# Reading an antibody interface on ThiS

The target is ThiS from Nitrospirota, a small sulfur-carrier protein of thiamine biosynthesis. The binder is an antibody Fv that meets several of its strands and the neighboring loops.

Target sequence: MQIKLYHPTREISFKGPKPVSSILLKLGLPREAHLVICEDVLVTEDTMIADDAVIEIRPVISGGRE

Starting design: VH: QVQLVQSGSELKKPGASVKVSCKASEYNFTKMLINWVKQAPGQGFEWMGWIIGYNGKPTYAQGFTGRFVFSLDTSVSTAYLQISSLKAEDTATYYCANILQLLHNYWGQGTTVTVSS VL: DVVMTQTPPSLPVNPGEPASISCRSSQSVDFGDWESRLHWYLQKPGQSPQLLIYKASNRFSGVPDRFSGSGSGTDFTLKISWVEAEDVGVYFCSQDKHLPLTFGGGTKLEIK

This is the structural model for those sequences.
Amino acid sequence: MQIKLYHPTREISFKGPKPVSSILLKLGLPREAHLVICEDVLVTEDTMIADDAVIEIRPVISGGRE
Amino acid sequence: QVQLVQSGSELKKPGASVKVSCKASEYNFTKMLINWVKQAPGQGFEWMGWIIGYNGKPTYAQGFTGRFVFSLDTSVSTAYLQISSLKAEDTATYYCANILQLLHNYWGQGTTVTVSS
Amino acid sequence: DVVMTQTPPSLPVNPGEPASISCRSSQSVDFGDWESRLHWYLQKPGQSPQLLIYKASNRFSGVPDRFSGSGSGTDFTLKISWVEAEDVGVYFCSQDKHLPLTFGGGTKLEIK
């Protein structure tokens, strides 16, 4: 799988299939501080990502209230 | 056919509050990244931030961290923008949109909020 | 913040003539060497924006072949090979490489 990570800009290759939670853990990225887009839709941490997929990971910058 | 339908336009006095709704139809709301965008009269667009459809976690642009609150109700597939302590400079048309989802790039019809004394 | 500068701000064109709109960003909006995170929207009078071109050069579904986009880095162009009456409105570039997301000031296309 190909991972487009924003802020900073990085391209990372991983072997799949893997759930989003495992991808974020391996990248050292807090799941609550990031969103993941796969095939143009938001996916949750339990979503399985195929080996041939391209995903985008963006930080969720908290600037507001809970 | 997917639609984002916003609540009707509002006329408000300074100091009041407004709550704009954005209802998604015929699409899985939990897969949406709902952005809010401001367009002041005769001006371009200013990105206000987004809210994640599946967990309701907002991100605000720096100029929108105070009086602006994003929320959602997944049971009715609706996102909300609340603006408190309205000022004249809040007069604008507000849009909800799936900006980052380029193949699901849907925009609401806009809600015009007019703040006048 | 990434500033998006559009030229011209107003573009009067006769029907059947070509049109060209420039968008420049204050920082590169490229994601590596793979793609440009630069998009074009059209806002027709009284309507919400509609995506026209995404990632610099890809036409959105249903967009006529007379629209084309080009460029990379900080310098981008939208071209209309012949203008039709239905093309009137305000054209905006936008970038989603950097937060906050930012838009150009717009180019108002009018029929002479």

The site stretches from Lys4, Tyr6 and Glu11, past Glu56 and Arg58, to Leu35 and the segment from Asp40 to Thr44. Binder residues are marked VH or VL, and unmarked residues belong to the target. Numbering is sequential along each chain rather than by an antibody convention.

All structures and effects here come from computational prediction, not from measurement. Each round modifies the running best and is compared with it.

## The heavy and light chain loops

What happens with VH Y54T/H104R, in CDR-H2 and CDR-H3? The pair is predicted to weaken binding. VH Tyr54 rests against Leu42 and Thr44, whereas the smaller threonine reaches only Thr44. VH Arg104 forms a salt bridge with Asp40, but lacks the histidine's packing against it. Lost packing may outweigh the new charge pair, though this round cannot separate the two replacements.

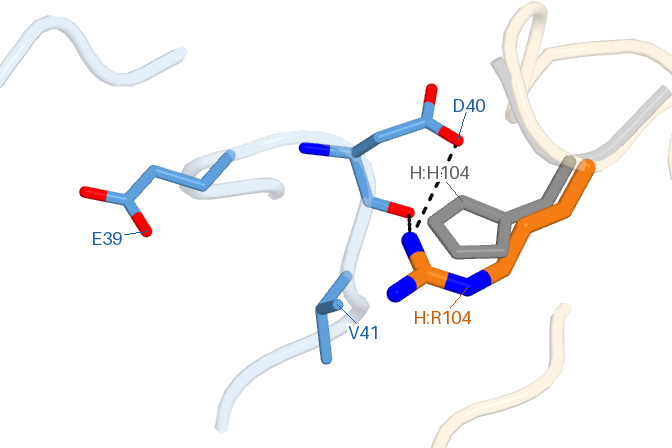
VH H104R is shown near Glu39, Asp40 and Val41, with the old side chain in gray, the new one in orange and target residues in blue. In every panel, a dashed line is a polar contact in that particular model; the text follows the consensus of the predictions, so the two can differ.

How does VL K97L, in CDR-L3, fare? Predicted affinity increases, and this becomes the running best. The lysine lies against Thr9, while the leucine settles against Tyr6. Nearby, VL Leu99 gains contact with His7, although VL Arg37 loses its hydrogen bond to Tyr6. A nonpolar side chain probably suits this aromatic neighborhood better than a charge without a partner.

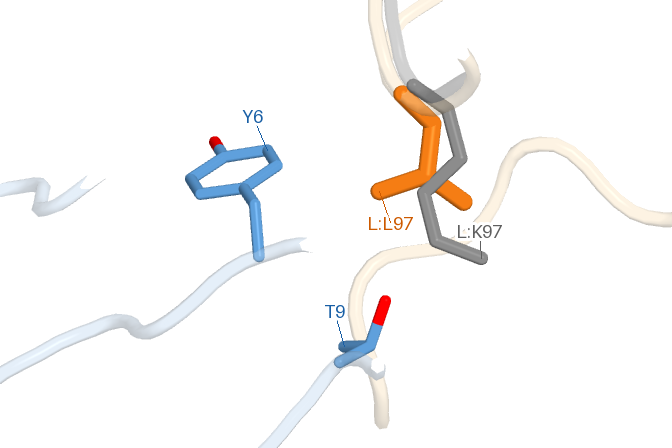
VL K97L is shown beside Tyr6 and Thr9.

## Around Asp40, Val41 and Leu42

What does VH K31N/Q101T, in CDR-H1 and CDR-H3, do? Predicted binding is about the same, so the running best stands. VH Asn31 still touches Val41 and, like the lysine, hydrogen-bonds to the Leu42 backbone. VH Thr101 gives up the glutamine's hydrogen bond to the Asp40 backbone but adds contact with Ile37. Some packing on Leu42 and Asp40 disappears elsewhere, so gains and losses may cancel.

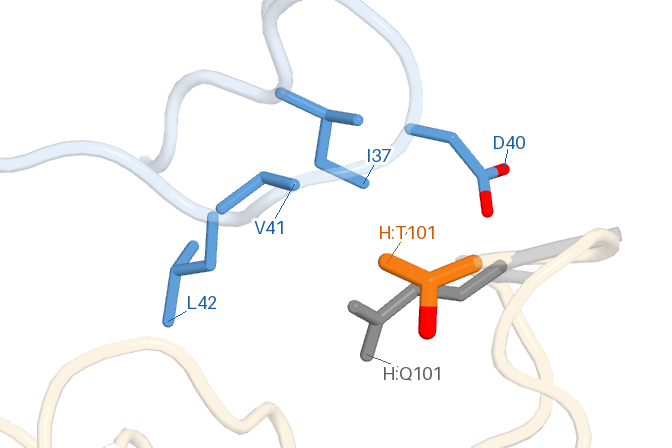
VH Q101T is shown with Ile37, Asp40, Val41 and Leu42.

And VH K31F? It is predicted to destabilize the complex. The phenylalanine keeps the contact with Val41, but the backbone-to-backbone hydrogen bond with Leu42 is gone, as is the packing of VH Leu33 on Leu42. The bulky ring may keep the loop from sitting closely.

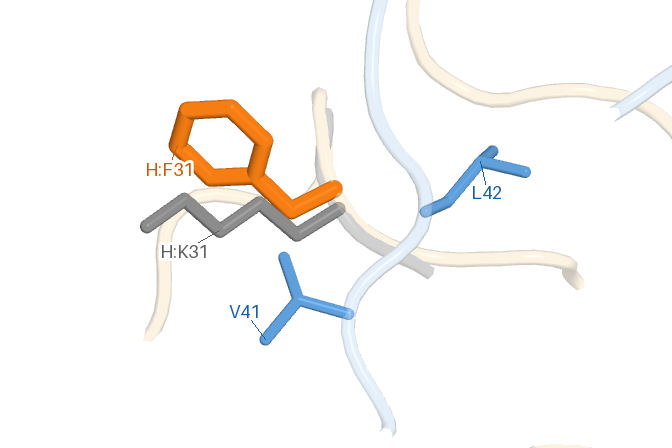
VH K31F is shown next to Val41 and Leu42.

## The charges near Glu56 and Arg58

What follows from VH G56D with VL R37H? The result is a predicted loss. VH position 56, in CDR-H2, makes no lasting target contact as either residue. VL Arg37, in CDR-L1, forms a salt bridge with Glu56, despite lying near the positive Lys4 and Arg58. Histidine instead touches and hydrogen-bonds to Tyr6, and the salt bridge from VL Asp96 to Arg58 also vanishes. Losing two charge pairs is a plausible cause, but an effect of replacing the flexible glycine cannot be excluded.

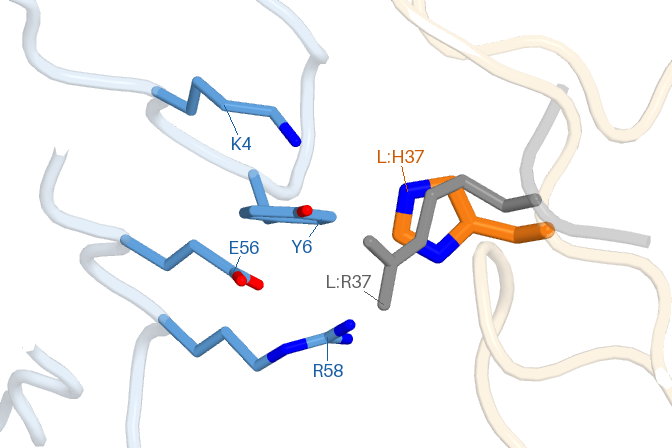
VL R37H is shown among Lys4, Tyr6, Glu56 and Arg58.

## The heavy chain along the Asp40 loop

What does VH Q101T do alone? It is predicted to be harmless, with no advantage, and is not kept. Threonine still sits against Asp40 but drops the hydrogen bond to its backbone, suggesting that this bond is dispensable here.

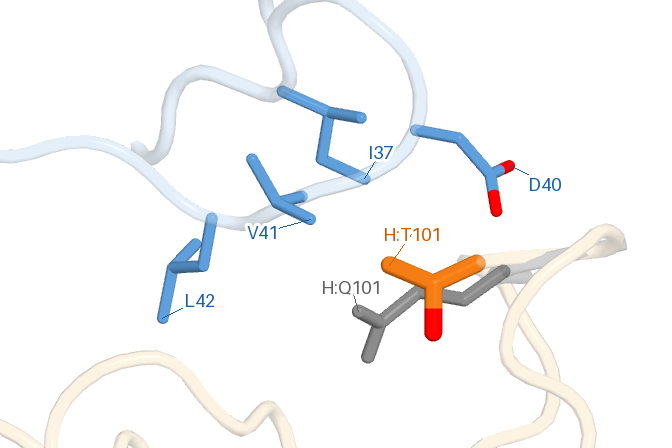
VH Q101T is shown near Ile37, Asp40, Val41 and Leu42.

How about VH T30K, in CDR-H1? Predicted affinity hardly moves, and the threonine stays. Both side chains only graze Leu42, so the added charge appears to have little to act on.

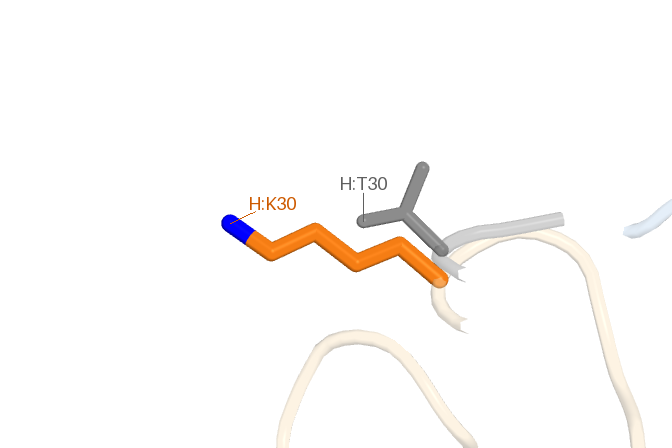
VH T30K is shown with no target residue close enough to be drawn.

What comes of VH Q101T/L102P? This pair is predicted to strengthen binding and joins VL K97L in the running best. VH Thr101 lies against both Ile37 and Asp40. VH Pro102 only brushes Asp40, and the backbone hydrogen bonds that the glutamine and leucine make with that residue are lost. The contacts alone do not explain the gain. Proline restricts the backbone and may hold CDR-H3 in a useful shape, perhaps with help from the threonine, which is neutral alone.

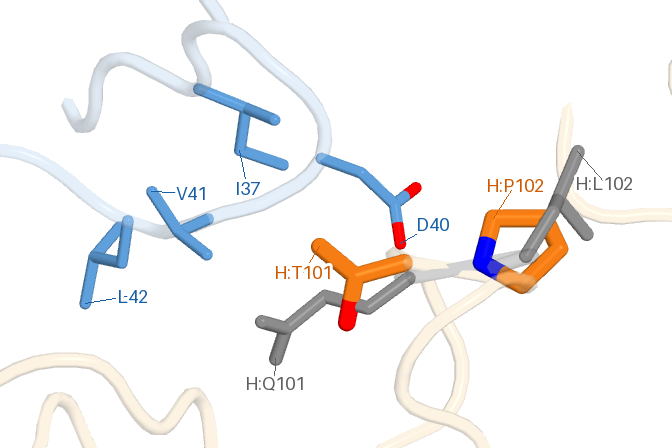
VH Q101T/L102P is shown beside Ile37, Asp40, Val41 and Leu42.

What is the effect of VH K31N by itself? Predicted binding is essentially unchanged, and the lysine stays. Both residues touch Val41, and asparagine adds a hydrogen bond to the Leu42 backbone, which the lysine no longer makes in this design. The bond may only repay the cost of taking its polar groups out of water.

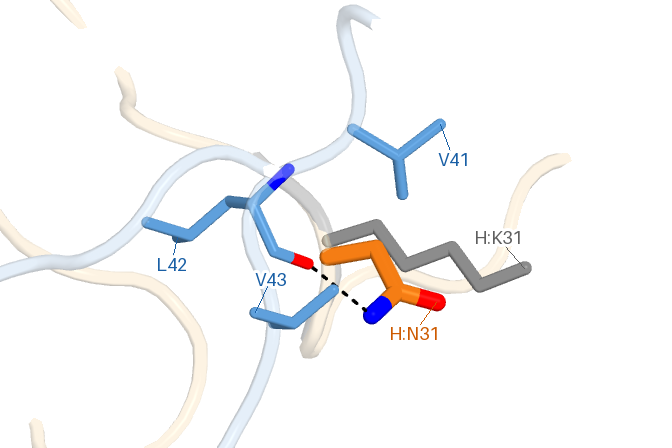
VH K31N is shown with Val41, Leu42 and Val43.

## Asp40 and the strands around Glu11

How does VH H104R fare with VL W34F? Predicted affinity decreases. VH Arg104 touches Asp40 and Val41, but makes none of the histidine's hydrogen bonds to Asp40 and, this time, no salt bridge. In CDR-L1, VL Trp34 spans Gln2, Lys4, Glu11 and Val54 and hydrogen-bonds to Glu11. Phenylalanine, smaller and without the ring NH, only touches Glu11. Either replacement could account for the loss.

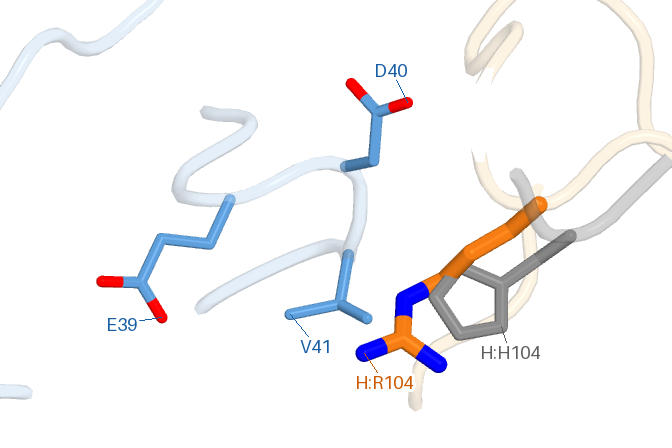
VH H104R is shown near Glu39, Asp40 and Val41.

What about VL G32L, also in CDR-L1? It makes little difference to predicted binding and is not carried forward. Glycine has no steady contact, whereas leucine reaches Thr9, Arg10 and Glu11. However, VL Phe31 loses contact with Leu5 and Arg10, and VL Trp34 with Gln2. The leucine seems to gain surface at its neighbors' expense.

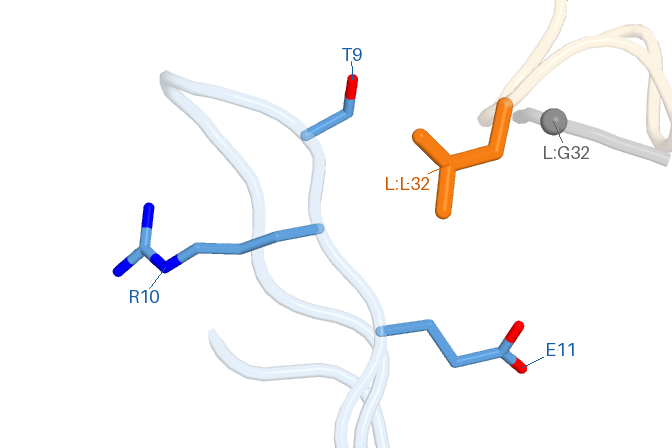
VL G32L is shown against Thr9, Arg10 and Glu11.

What happens when VH H104K accompanies VL W34F? The combination is predicted to be harmful. Lysine touches Asp40 and Val41 without the histidine's hydrogen bonds, and phenylalanine again retains only Glu11 of the tryptophan's partners. VL W34F is common to both rounds that pair these positions, but both also remove VH His104, so the cause remains unassigned.

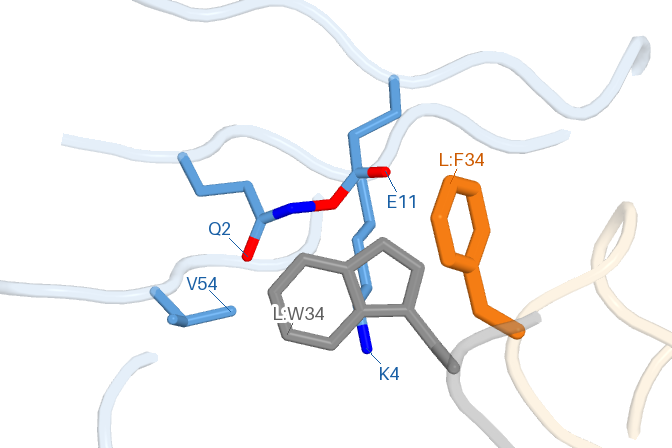
VL W34F is shown with Gln2, Lys4, Glu11 and Val54.

## Near Val60, Lys4 and Arg58

What does VH P58G do together with VL E35D? The pair is predicted to stabilize the complex, and both replacements enter the running best. In CDR-L1, VL Asp35 keeps the glutamate's salt bridge to Lys4, while the shorter side chain no longer lies close to the negative Glu56. In CDR-H2, proline and glycine both just skim Val60 and Ile61, with glycine also grazing Ser62. The gain comes despite lost hydrogen bonds from VH Lys57 and VH His104. Reduced repulsion is a likely reason, but a freer CDR-H2 backbone may also contribute.

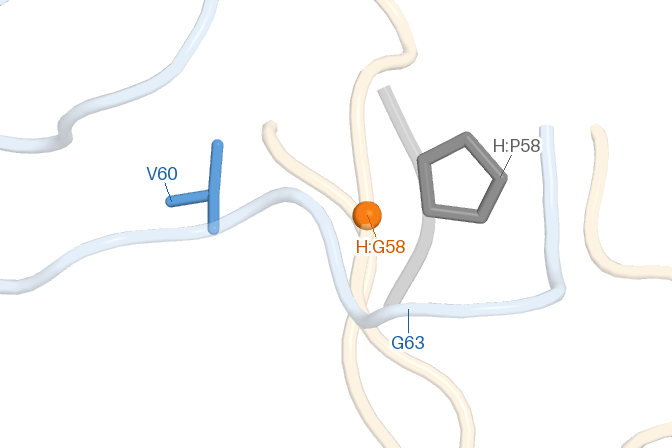
VH P58G is shown near Val60 and Gly63.

How does VH K31N with VL D96N, in CDR-L3, turn out? The predicted loss is large. VH Asn31 again adds its hydrogen bond to Leu42, and VL Asn96 keeps the backbone hydrogen bond with Arg58. Yet the binder shifts on the target, and VL Phe31 and VL Trp34 lose some of their packing. Since VH K31N alone is neutral in an earlier design, suspicion falls on removing the negative charge beside Arg58. That is an inference, as VL Asp96 shows no steady salt bridge in the running best.

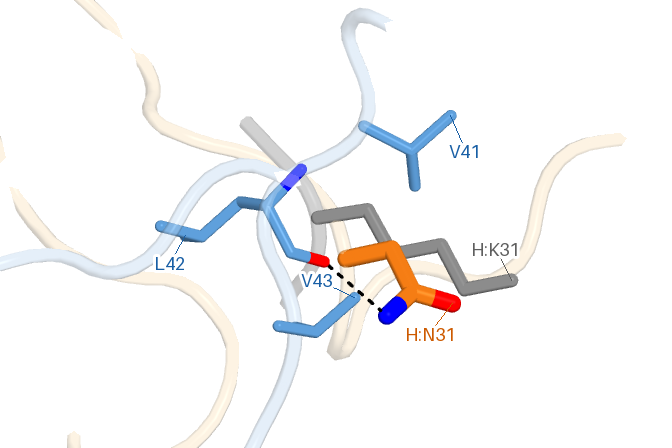
VH K31N is shown beside Val41, Leu42 and Val43.

## The heavy chain from Ile37 to Thr44

What does VH Y54T do on its own? It is predicted to weaken binding. Tyrosine covers Leu42 and Thr44, while threonine scarcely reaches Thr44. The large ring appears to supply packing that a short side chain cannot, which may also explain the opening round.

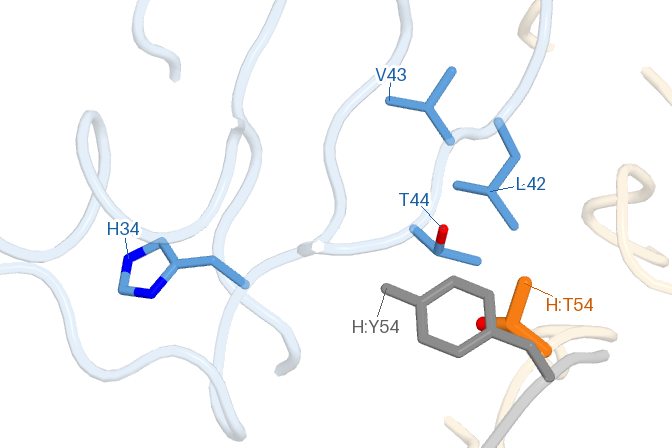
VH Y54T is shown with His34, Leu42, Val43 and Thr44.

And VH K31N/T101Q? Predicted affinity falls, so the running best stands. VH Asn31 bonds to the Leu42 backbone as before, and VH Gln101 regains its hydrogen bond to the Asp40 backbone but does not reach Ile37. Glutamine and threonine perform alike beside VH Leu102, so threonine may matter specifically beside the proline, though VH K31N clouds the comparison.

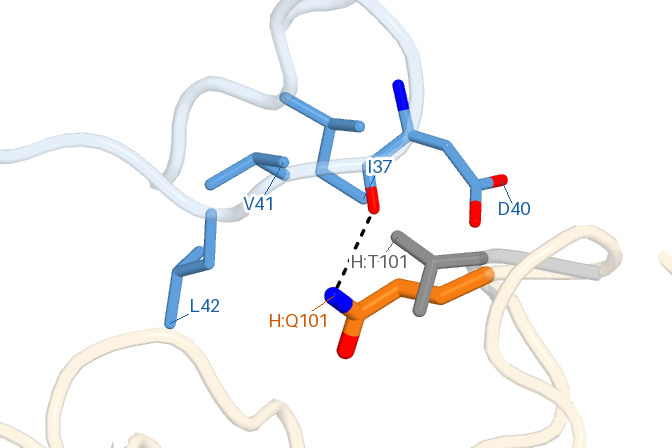
VH T101Q is shown near Ile37, Asp40, Val41 and Leu42.

## What ThiS asks of a binder

The best design overall carries VH P58G/Q101T/L102P and VL E35D/K97L. It is predicted to bind far more strongly than the starting design, and its interface is modelled with confidence.

Final design: VH: QVQLVQSGSELKKPGASVKVSCKASEYNFTKMLINWVKQAPGQGFEWMGWIIGYNGKGTYAQGFTGRFVFSLDTSVSTAYLQISSLKAEDTATYYCANILTPLHNYWGQGTTVTVSS VL: DVVMTQTPPSLPVNPGEPASISCRSSQSVDFGDWDSRLHWYLQKPGQSPQLLIYKASNRFSGVPDRFSGSGSGTDFTLKISWVEAEDVGVYFCSQDLHLPLTFGGGTKLEIK

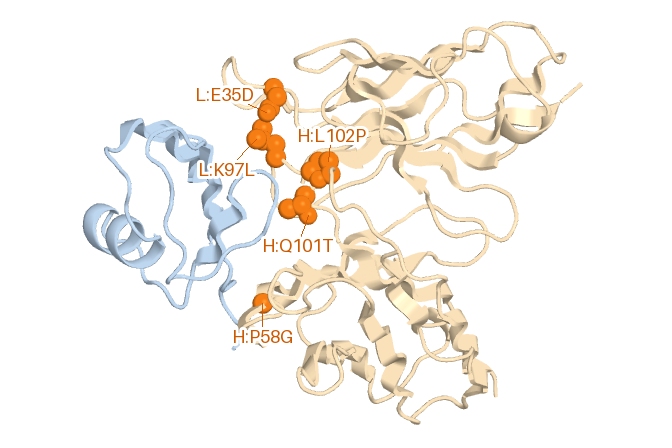
The whole final complex is shown with the target in pale blue, the binder in pale orange and the side chains that differ from the start as orange spheres.

On the heavy chain, the predictions favor a large aromatic residue at VH 54 over Leu42 and Thr44, and the VH Thr101 and Pro102 pair beside Ile37 and Asp40. Histidine at VH 104 and glycine at VH 58 belong to the favored design, though neither is tested alone. VH Leu33, Trp50 and Ile52 cover Leu35, and VH Leu100 and Leu103 add packing, but none of these is varied.

On the light chain, they favor leucine at VL 97 against Tyr6 and Thr9, with the aromatic VL Phe31 and Trp34 lying across the strands around Lys4. Paired replacements point to matched charges: a short acid at VL 35 for Lys4, arginine at VL 37 for Glu56, and aspartate at VL 96 near Arg58.

The predictions argue against phenylalanine at VH 31 and threonine at VH 54. Less directly, they discourage shrinking VL Trp34, putting a long basic side chain at VH 104 and, especially, neutralizing VL Asp96. An extra hydrogen bond or contact does not by itself bring a predicted gain.